The starting design was an antibody Fv seated against a mostly helical face of a YlbF family regulator. The structures and binding outcomes here were all predicted by computation, and none was measured.

Target sequence: MLYTEEIFECIEGAEHINMMLKHSSAYHEYRDSYIEIEQNKEVQQLKRDFLKIKIQYEEVQRFGRYHPDYTKIMMETRKRKKAYDMHPLVVLFKQKETQLQQLLDEIITIVAHAISNEAKVERGNPFFVDHVCSSGCGCS

Starting design: VH: EVKLEESGGGLVQPGGSMKLSCAASGFTFSEVLMDWVRQSPEKGLEWVAEILNKKHNYAIHYAESVKGRFTVSRDDSKSSVYLQMNSLRAEDTGIYYCSGGLLAYWGQGTLVTVSA VL: QVVLTQSPGIMSASPGEKVTITCSASSSVTRMYWFQQKPGTSPKLWIYSTSALASGVPARFRGSGSGTSYSLTISRMEAEDAATYYCQQKSRGIVTFGGGTKLEIK

The two are predicted to dock like this:
Amino acid sequence: MLYTEEIFECIEGAEHINMMLKHSSAYHEYRDSYIEIEQNKEVQQLKRDFLKIKIQYEEVQRFGRYHPDYTKIMMETRKRKKAYDMHPLVVLFKQKETQLQQLLDEIITIVAHAISNEAKVERGNPFFVDHVCSSGCGCS
Amino acid sequence: EVKLEESGGGLVQPGGSMKLSCAASGFTFSEVLMDWVRQSPEKGLEWVAEILNKKHNYAIHYAESVKGRFTVSRDDSKSSVYLQMNSLRAEDTGIYYCSGGLLAYWGQGTLVTVSA
Amino acid sequence: QVVLTQSPGIMSASPGEKVTITCSASSSVTRMYWFQQKPGTSPKLWIYSTSALASGVPARFRGSGSGTSYSLTISRMEAEDAATYYCQQKSRGIVTFGGGTKLEIK
């Protein structure tokens, strides 16, 4: 697609919004909580423990309940995921992640409404599709 | 076990310069964020500087009281962090601690005395 | 920058008493950290992220608070708890400490 002068100006505007977002309290609180998890040995050990069992969980999912270790692996996976998810630093990170996502969603909504006001556009834009998985667990 | 050992402190005249070193062991130094914190009877604990790891582009923050006079650096190959202190003032007198992992690990401290 | 004001500056407690140390922030902060320091030693991280106990910290310690008001509580004072306690926050890459609370046994 060839870019026109107007498209380059839109891209520059988006880059400016990104710079403003990086100065926001929502961004700084998200980044601080991410770094705190990264630097905490206890949380990192919980994450490693969960990732080790996750490989076995994926194997069990492919074979279903006929896998000889089905119940054992399923229960251990849930136990390790809960241990990680309930750590105070992980709870805080998820709160700050949600806070930042809400700000981003609001910005995207403003842009989408401006487009809707100028043209008749059916709602199907992926801007509003929620992600199911958190960044710290089993989702890629 | 985790060890942090500061060195390079001593007596210096106002306006002078001094470089502190901190040698680390017992953890993967290149992944750990490092800080300098000082302590004096007058001001208690006072954070001085932070230097992040490679993943975070070695970003640096300074306390306002030292900005422009102090320079923090690190050498991951030597597992060491440094504090270059210039234009020293009497107010900079104190015990200087090397700390890591968001202040989870602490050295024993090195005394810096700035006196005429 | 955020100024942390600790109260009281000095206090005494008998063995078994409940102790509460407060830390007031000049503006809202997301989380508070607490350090214990005994004479002639380096500070030790005691409580992180407001309420999480550092490794080896006795369960009688509790951290709580939000916004501008935070506290460290000892449910039952013991002789080994006598120390100076500092609160600490980090905001936008800048770290500040409170002035400290000296806790004595008696």

Numbering runs sequentially along each chain rather than by an antibody scheme. Binder residues are marked heavy or light, and unmarked residues are the target's.

The heavy chain covered Y34 to K41. Heavy K55 and H56 engaged E38, heavy E31 and L33 made backbone hydrogen bonds with Q39, and heavy L102 lay against I35, E36 and Q39. Light T30 hydrogen-bonded to E29, light R31 and Y33 shared E36, and light R92 reached H23 and H28. From the framework, light Y48 bonded to N40, E42 and H87 while resting on L89. Each variant was compared with the parent sequence, meaning the best design up to that point.

Carrying heavy L33N, heavy H56N and light A52I, the binder was predicted to attach less firmly. Heavy N33 kept the contacts with Q39, and light I52 settled against P88. Heavy N56 still bonded to E38 but no longer covered I35, so giving up the ring may have cost useful nonpolar contact.

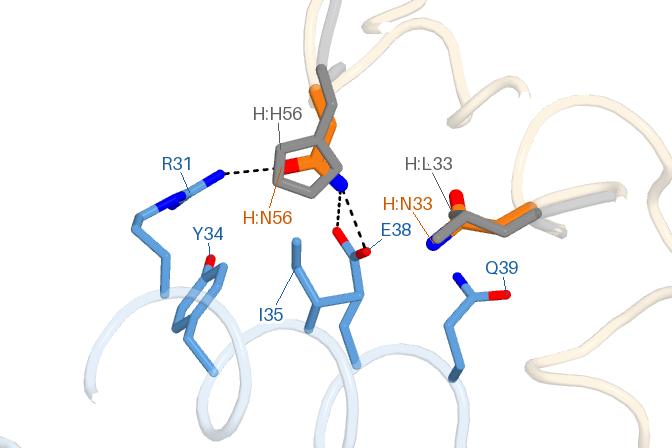
Heavy H56N and L33N near target I35, E38 and Q39, with old side chains gray, new ones orange and target residues blue. These views use one predicted model apiece and draw its polar contacts as dashes; a bond that most other predictions lack is treated as absent in the text.

With heavy L102S, light R31V and light Y48F, predicted affinity sank far below that of the parent sequence. Serine at heavy 102 only grazed Q39, valine at light 31 could not form the salt bridge to E36, and phenylalanine at light 48 kept its packing but lacked the hydrogen-bonding hydroxyl. Any of these losses could have contributed.

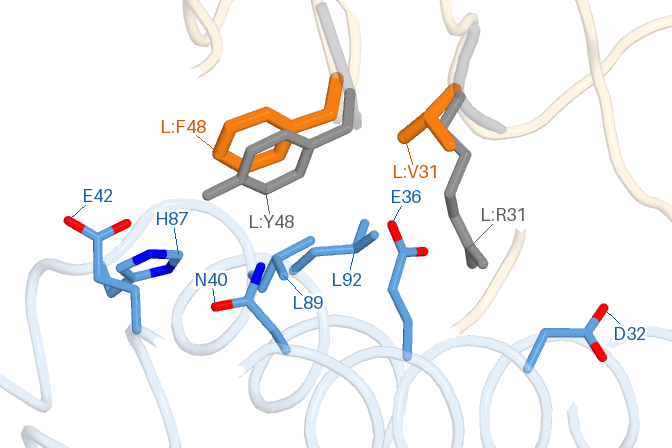
Light Y48F and R31V beside target E36, N40, E42, H87 and L89.

The heavy L33H, light T30I and light Y48F form was expected to grip far less tightly. No reliable pose emerged, so its contacts could not be read. Chemically, it lacked the hydroxyls that had bonded light T30 to E29 and light Y48 to N40, E42 and H87.

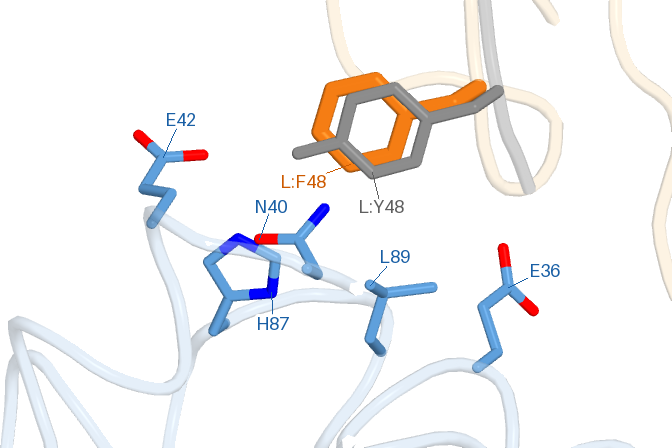
Light Y48F with target N40, E42, H87 and L89.

Bearing heavy E31T, H56Q and G101K, the binder was modelled as attaching much more weakly. Its placement was again uncertain. A lysine may have been hard to fit where heavy G101 had skimmed Q39, but that could not be separated from changing the residues that bonded to Q39 and E38.

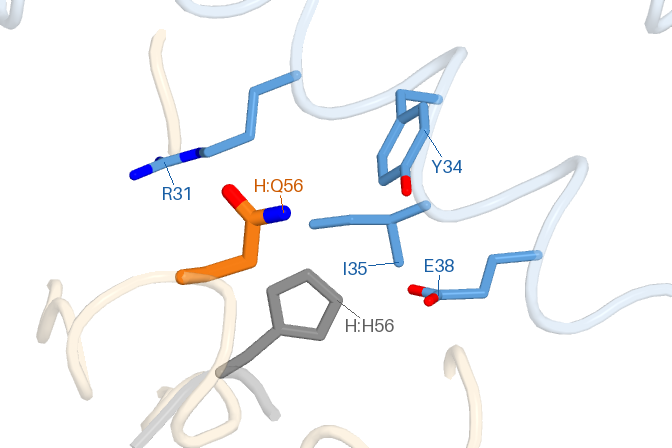
Heavy H56Q near target Y34, I35 and E38.

For heavy N53H, heavy K55W and light R92H, computed affinity fell well below that of the parent sequence. Heavy H53 gained a hydrogen bond to E38, but heavy W55 made no lasting contact where lysine had held both Y34 and E38. Light H92 stayed against H28 without arginine's hydrogen bonds. Both sites plausibly suited a long, positively charged donor.

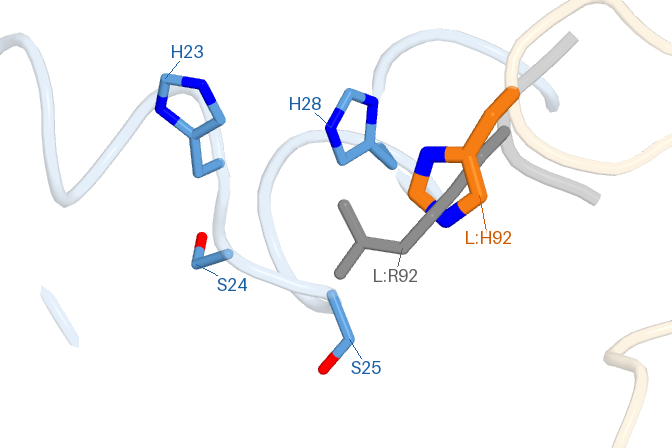
Light R92H beside target H23, S25 and H28.

The form with heavy G101D, light T30S and light Y33R had a much looser predicted grip. Heavy D101 pressed against Q39 and light R33 formed a salt bridge with E36, while light S30 lost the bond to E29 and light Y48 its bond to E42. These mixed changes did not readily explain so large a drop.

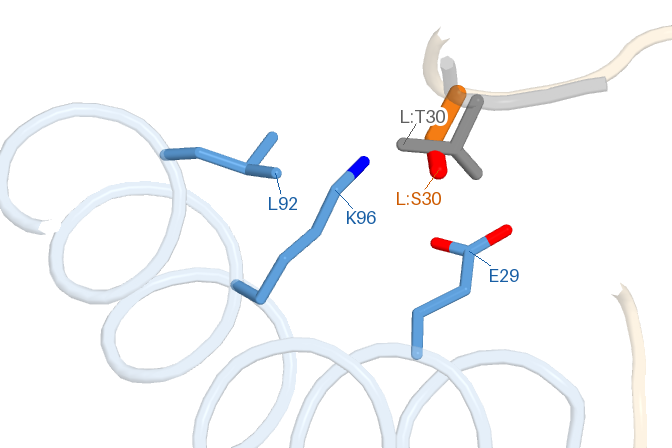
Light T30S among target E29, L92 and K96.

Given heavy L52W, heavy Y105W and light Y48F, the binder was predicted to attach far less firmly. It could not be placed with confidence. Tryptophans added bulk where heavy L52 had brushed I35 and heavy Y105 had met K41, and the light 48 hydroxyl was missing again, leaving the cause open.

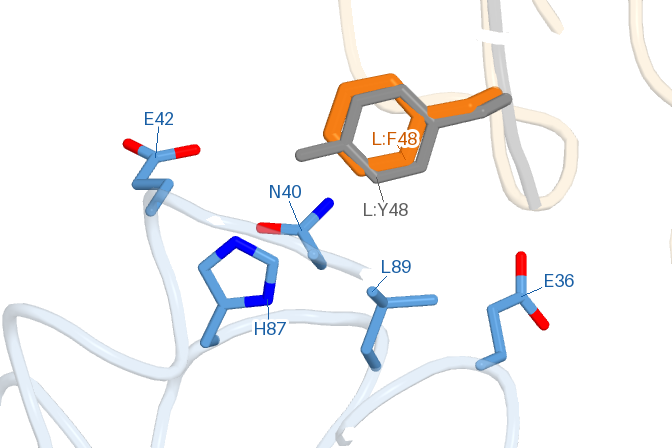
Light Y48F, laid onto the earlier design's pose, near target N40, E42, H87 and L89.

The heavy L102H, light Y48K and light R92E variant's expected affinity dropped steeply. No dependable pose was found. The substitutions had made a nonpolar contact with I35 more polar, taken the ring away from L89 and reversed the charge facing H23 and H28.

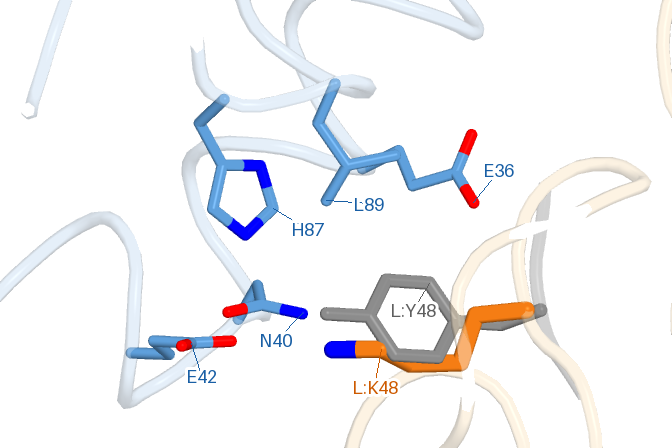
Light Y48K, superimposed on the earlier design's pose, near target E42, H87 and L89.

The heavy L52R, heavy H56N and light T30S form gripped much less tightly in the prediction. Heavy R52 came near D32 without forming a salt bridge. Heavy N56 traded I35 and E38 for a hydrogen bond to the target's R31, and light S30 only brushed E29. The new polar groups apparently failed to replace what was lost.

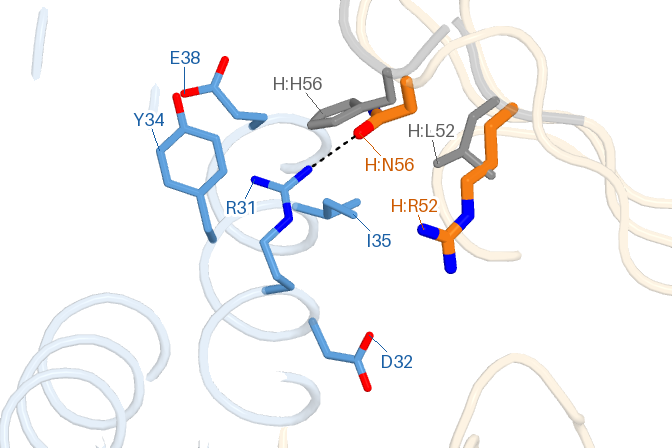
Heavy H56N and L52R around target R31, D32, I35 and E38.

Carrying heavy L102V, light T30F and light S49I, the binder was predicted to attach more firmly. Light F30 exchanged the hydrogen bond to E29 for packing against E29, L92 and K96. Light I49 covered P88, L89 and L92, which serine had hardly engaged. Burying this nonpolar patch probably outweighed the lost bond between light Y48 and E42 and the shorter reach of heavy V102, which retained only Q39. All three substitutions entered the parent sequence.

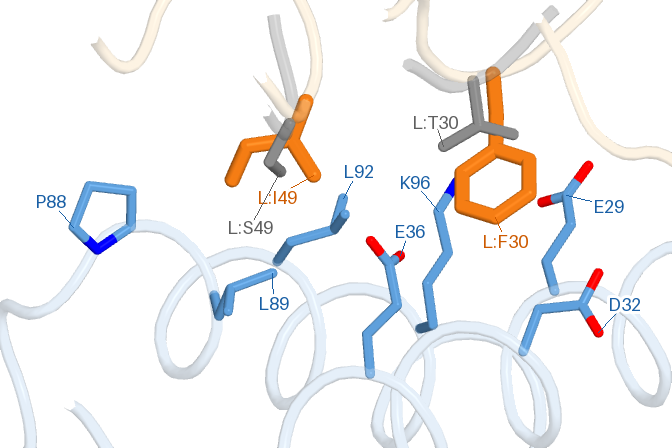
Light T30F and S49I against target E29, P88, L89, L92 and K96.

With heavy H56N, light F30S and light I49S, computed affinity fell below that of the new parent sequence. Light S30 merely skimmed L92 and K96, and light S49 kept only L89. Heavy N56 bonded to the target's R31 and E38 but left I35. Hydrogen bonds gained here and elsewhere seemed a poor exchange for the packing.

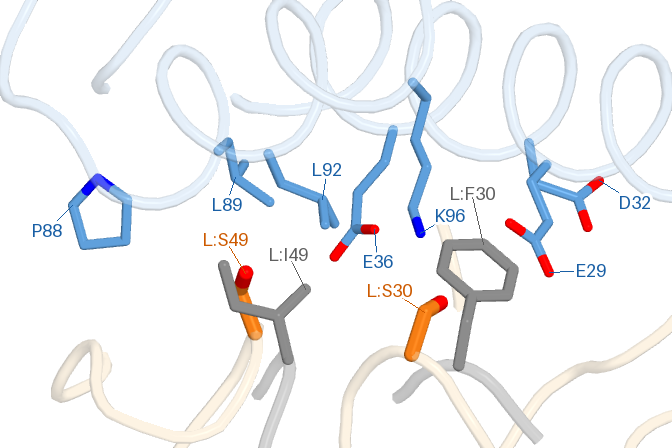
Light I49S and F30S facing target P88, L89, L92 and K96.

The heavy L33N, light F30S and light I49S form also had a weaker modelled grip. Heavy N33 preserved the Q39 contacts, whereas light S30 rested only on E29 and light S49 scarcely met the nonpolar patch. Since heavy H56 was intact this time, the result pointed to the shared pair of serines, though it could not distinguish between them.

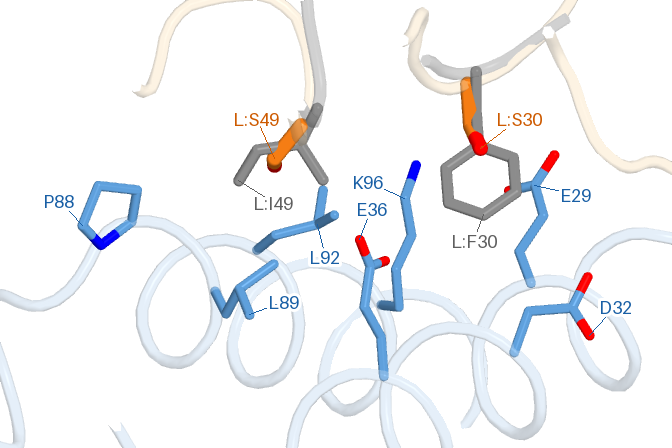
Light I49S and F30S near target E29, P88, L89 and L92.

Bearing heavy E31D, light Y48R and light R92S, the binder was expected to attach less firmly. Heavy D31 kept the backbone bond to Q39, but light R48 lost H87, and light S92 was evidently too short for H23 and H28. Light F30 also slipped off L92 and K96, and light R31 lost its salt bridge, suggesting that the effects spread beyond the substituted sites.

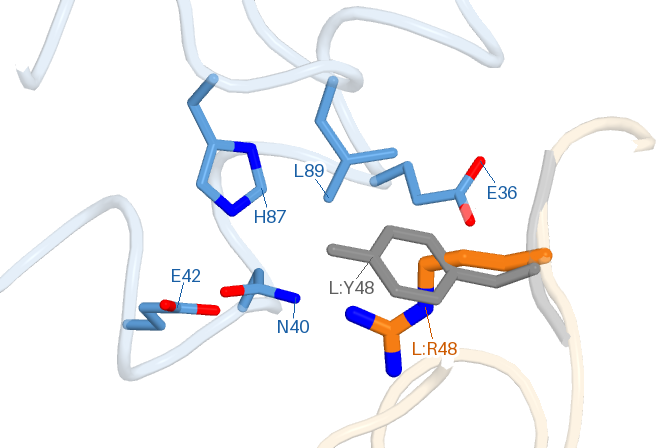
Light Y48R beside target H87 and L89.

For heavy E31D, heavy G101D and light Y33S, predicted affinity sank far below that of the parent sequence. Heavy D31 still bonded to Q39, heavy D101 packed against it, and light S33 let go of E36. The contacts did not settle the cause, although adding a carboxylate near such an acidic helix may have been unfavorable.

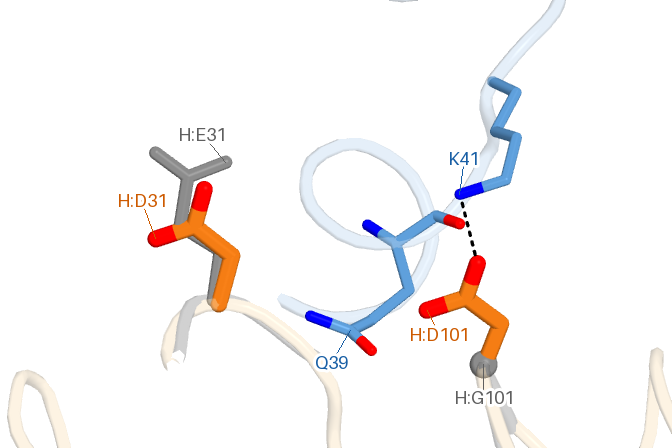
Heavy G101D and E31D near target Q39 and K41.

The heavy L33V, light F30W and light Y33T form was predicted to grip more tightly. The larger ring of light W30 kept E29, L92 and K96 and extended onto D32 and S33. Heavy V33 added I35 while holding Q39, and light K90 gained a salt bridge to D32. Light T33 gave up E36, so tyrosine's contact there was dispensable in this setting. The broader packing probably helped, though no substitution was tested alone. This variant became the parent sequence.

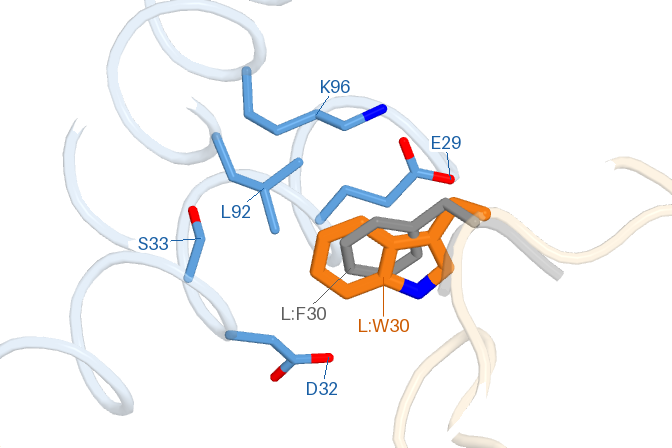
Light F30W against target E29, D32, S33, L92 and K96.

With heavy V32I, V33Y and Y105T, the binder's computed attachment was less firm. Heavy I32 stayed marginal, and heavy Y33 even added a hydrogen bond to E38. However, heavy T105 lost K41, heavy H56 came off I35, and the salt bridge from light K90 to D32 disappeared. The bulkier residue at heavy 33 may have disturbed the surrounding fit.

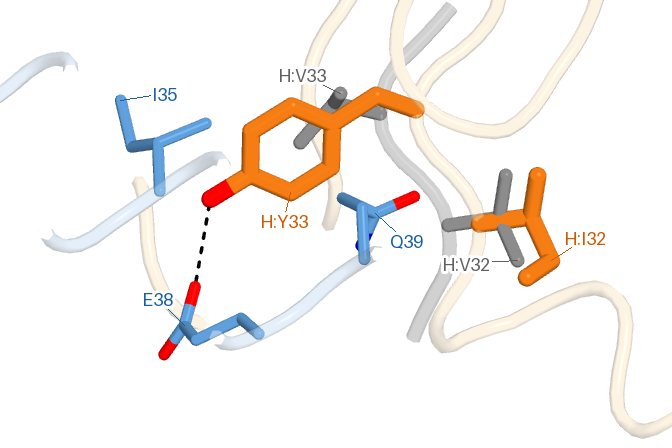
Heavy V33Y and V32I beside target I35, E38 and Q39.

The heavy H56N, heavy V102M and light W30E variant's predicted affinity fell far below that of the parent sequence. Heavy M102 regained I35 and E36, but heavy N56 lost Y34 and E38. Light E30 made a salt bridge to K96 in place of tryptophan's broad footprint, probably a poor trade beside nonpolar L92 and acidic E29 and D32.

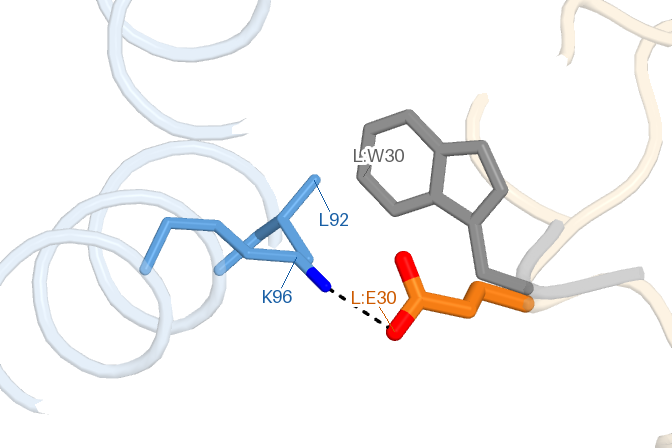
Light W30E near target L92 and K96, with the old binder laid onto the new pose.

The best design overall therefore differed from the start by heavy L33V and L102V and light T30W, Y33T and S49I. It had a confidently modelled interface and was predicted to bind better than the starting design.

Final design: VH: EVKLEESGGGLVQPGGSMKLSCAASGFTFSEVVMDWVRQSPEKGLEWVAEILNKKHNYAIHYAESVKGRFTVSRDDSKSSVYLQMNSLRAEDTGIYYCSGGVLAYWGQGTLVTVSA VL: QVVLTQSPGIMSASPGEKVTITCSASSSVWRMTWFQQKPGTSPKLWIYITSALASGVPARFRGSGSGTSYSLTISRMEAEDAATYYCQQKSRGIVTFGGGTKLEIK

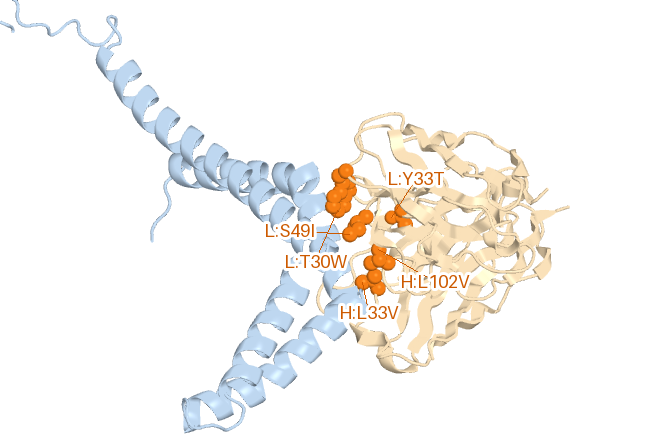
The whole final complex, with the target pale blue, the binder pale orange and side chains that differ from the start as orange spheres.

Because substitutions always came in groups, the preferences at single positions remain inferences. The predictions favor nonpolar coverage of the target's two neighboring helices: a large aromatic at light 30 spanning E29, D32, S33, L92 and K96, and isoleucine at light 49 over P88, L89 and L92. Compact valines suit heavy 33 and 102 beside Q39, which also takes backbone hydrogen bonds from heavy 31 and 33.

Around this packing, they favor positive charges matched to the acidic helix, with heavy K55 on E38, light R31 on E36 and light K90 on D32. They also favor keeping heavy H56 against Y34, I35 and E38, light R92 reaching H23 and H28, and the tyrosines at light 48 and heavy 105 against L89 and K41. They argue against small polar or acidic residues at light 30, serine at light 49, charge at heavy 101, and giving up broad packing for an isolated hydrogen bond or salt bridge.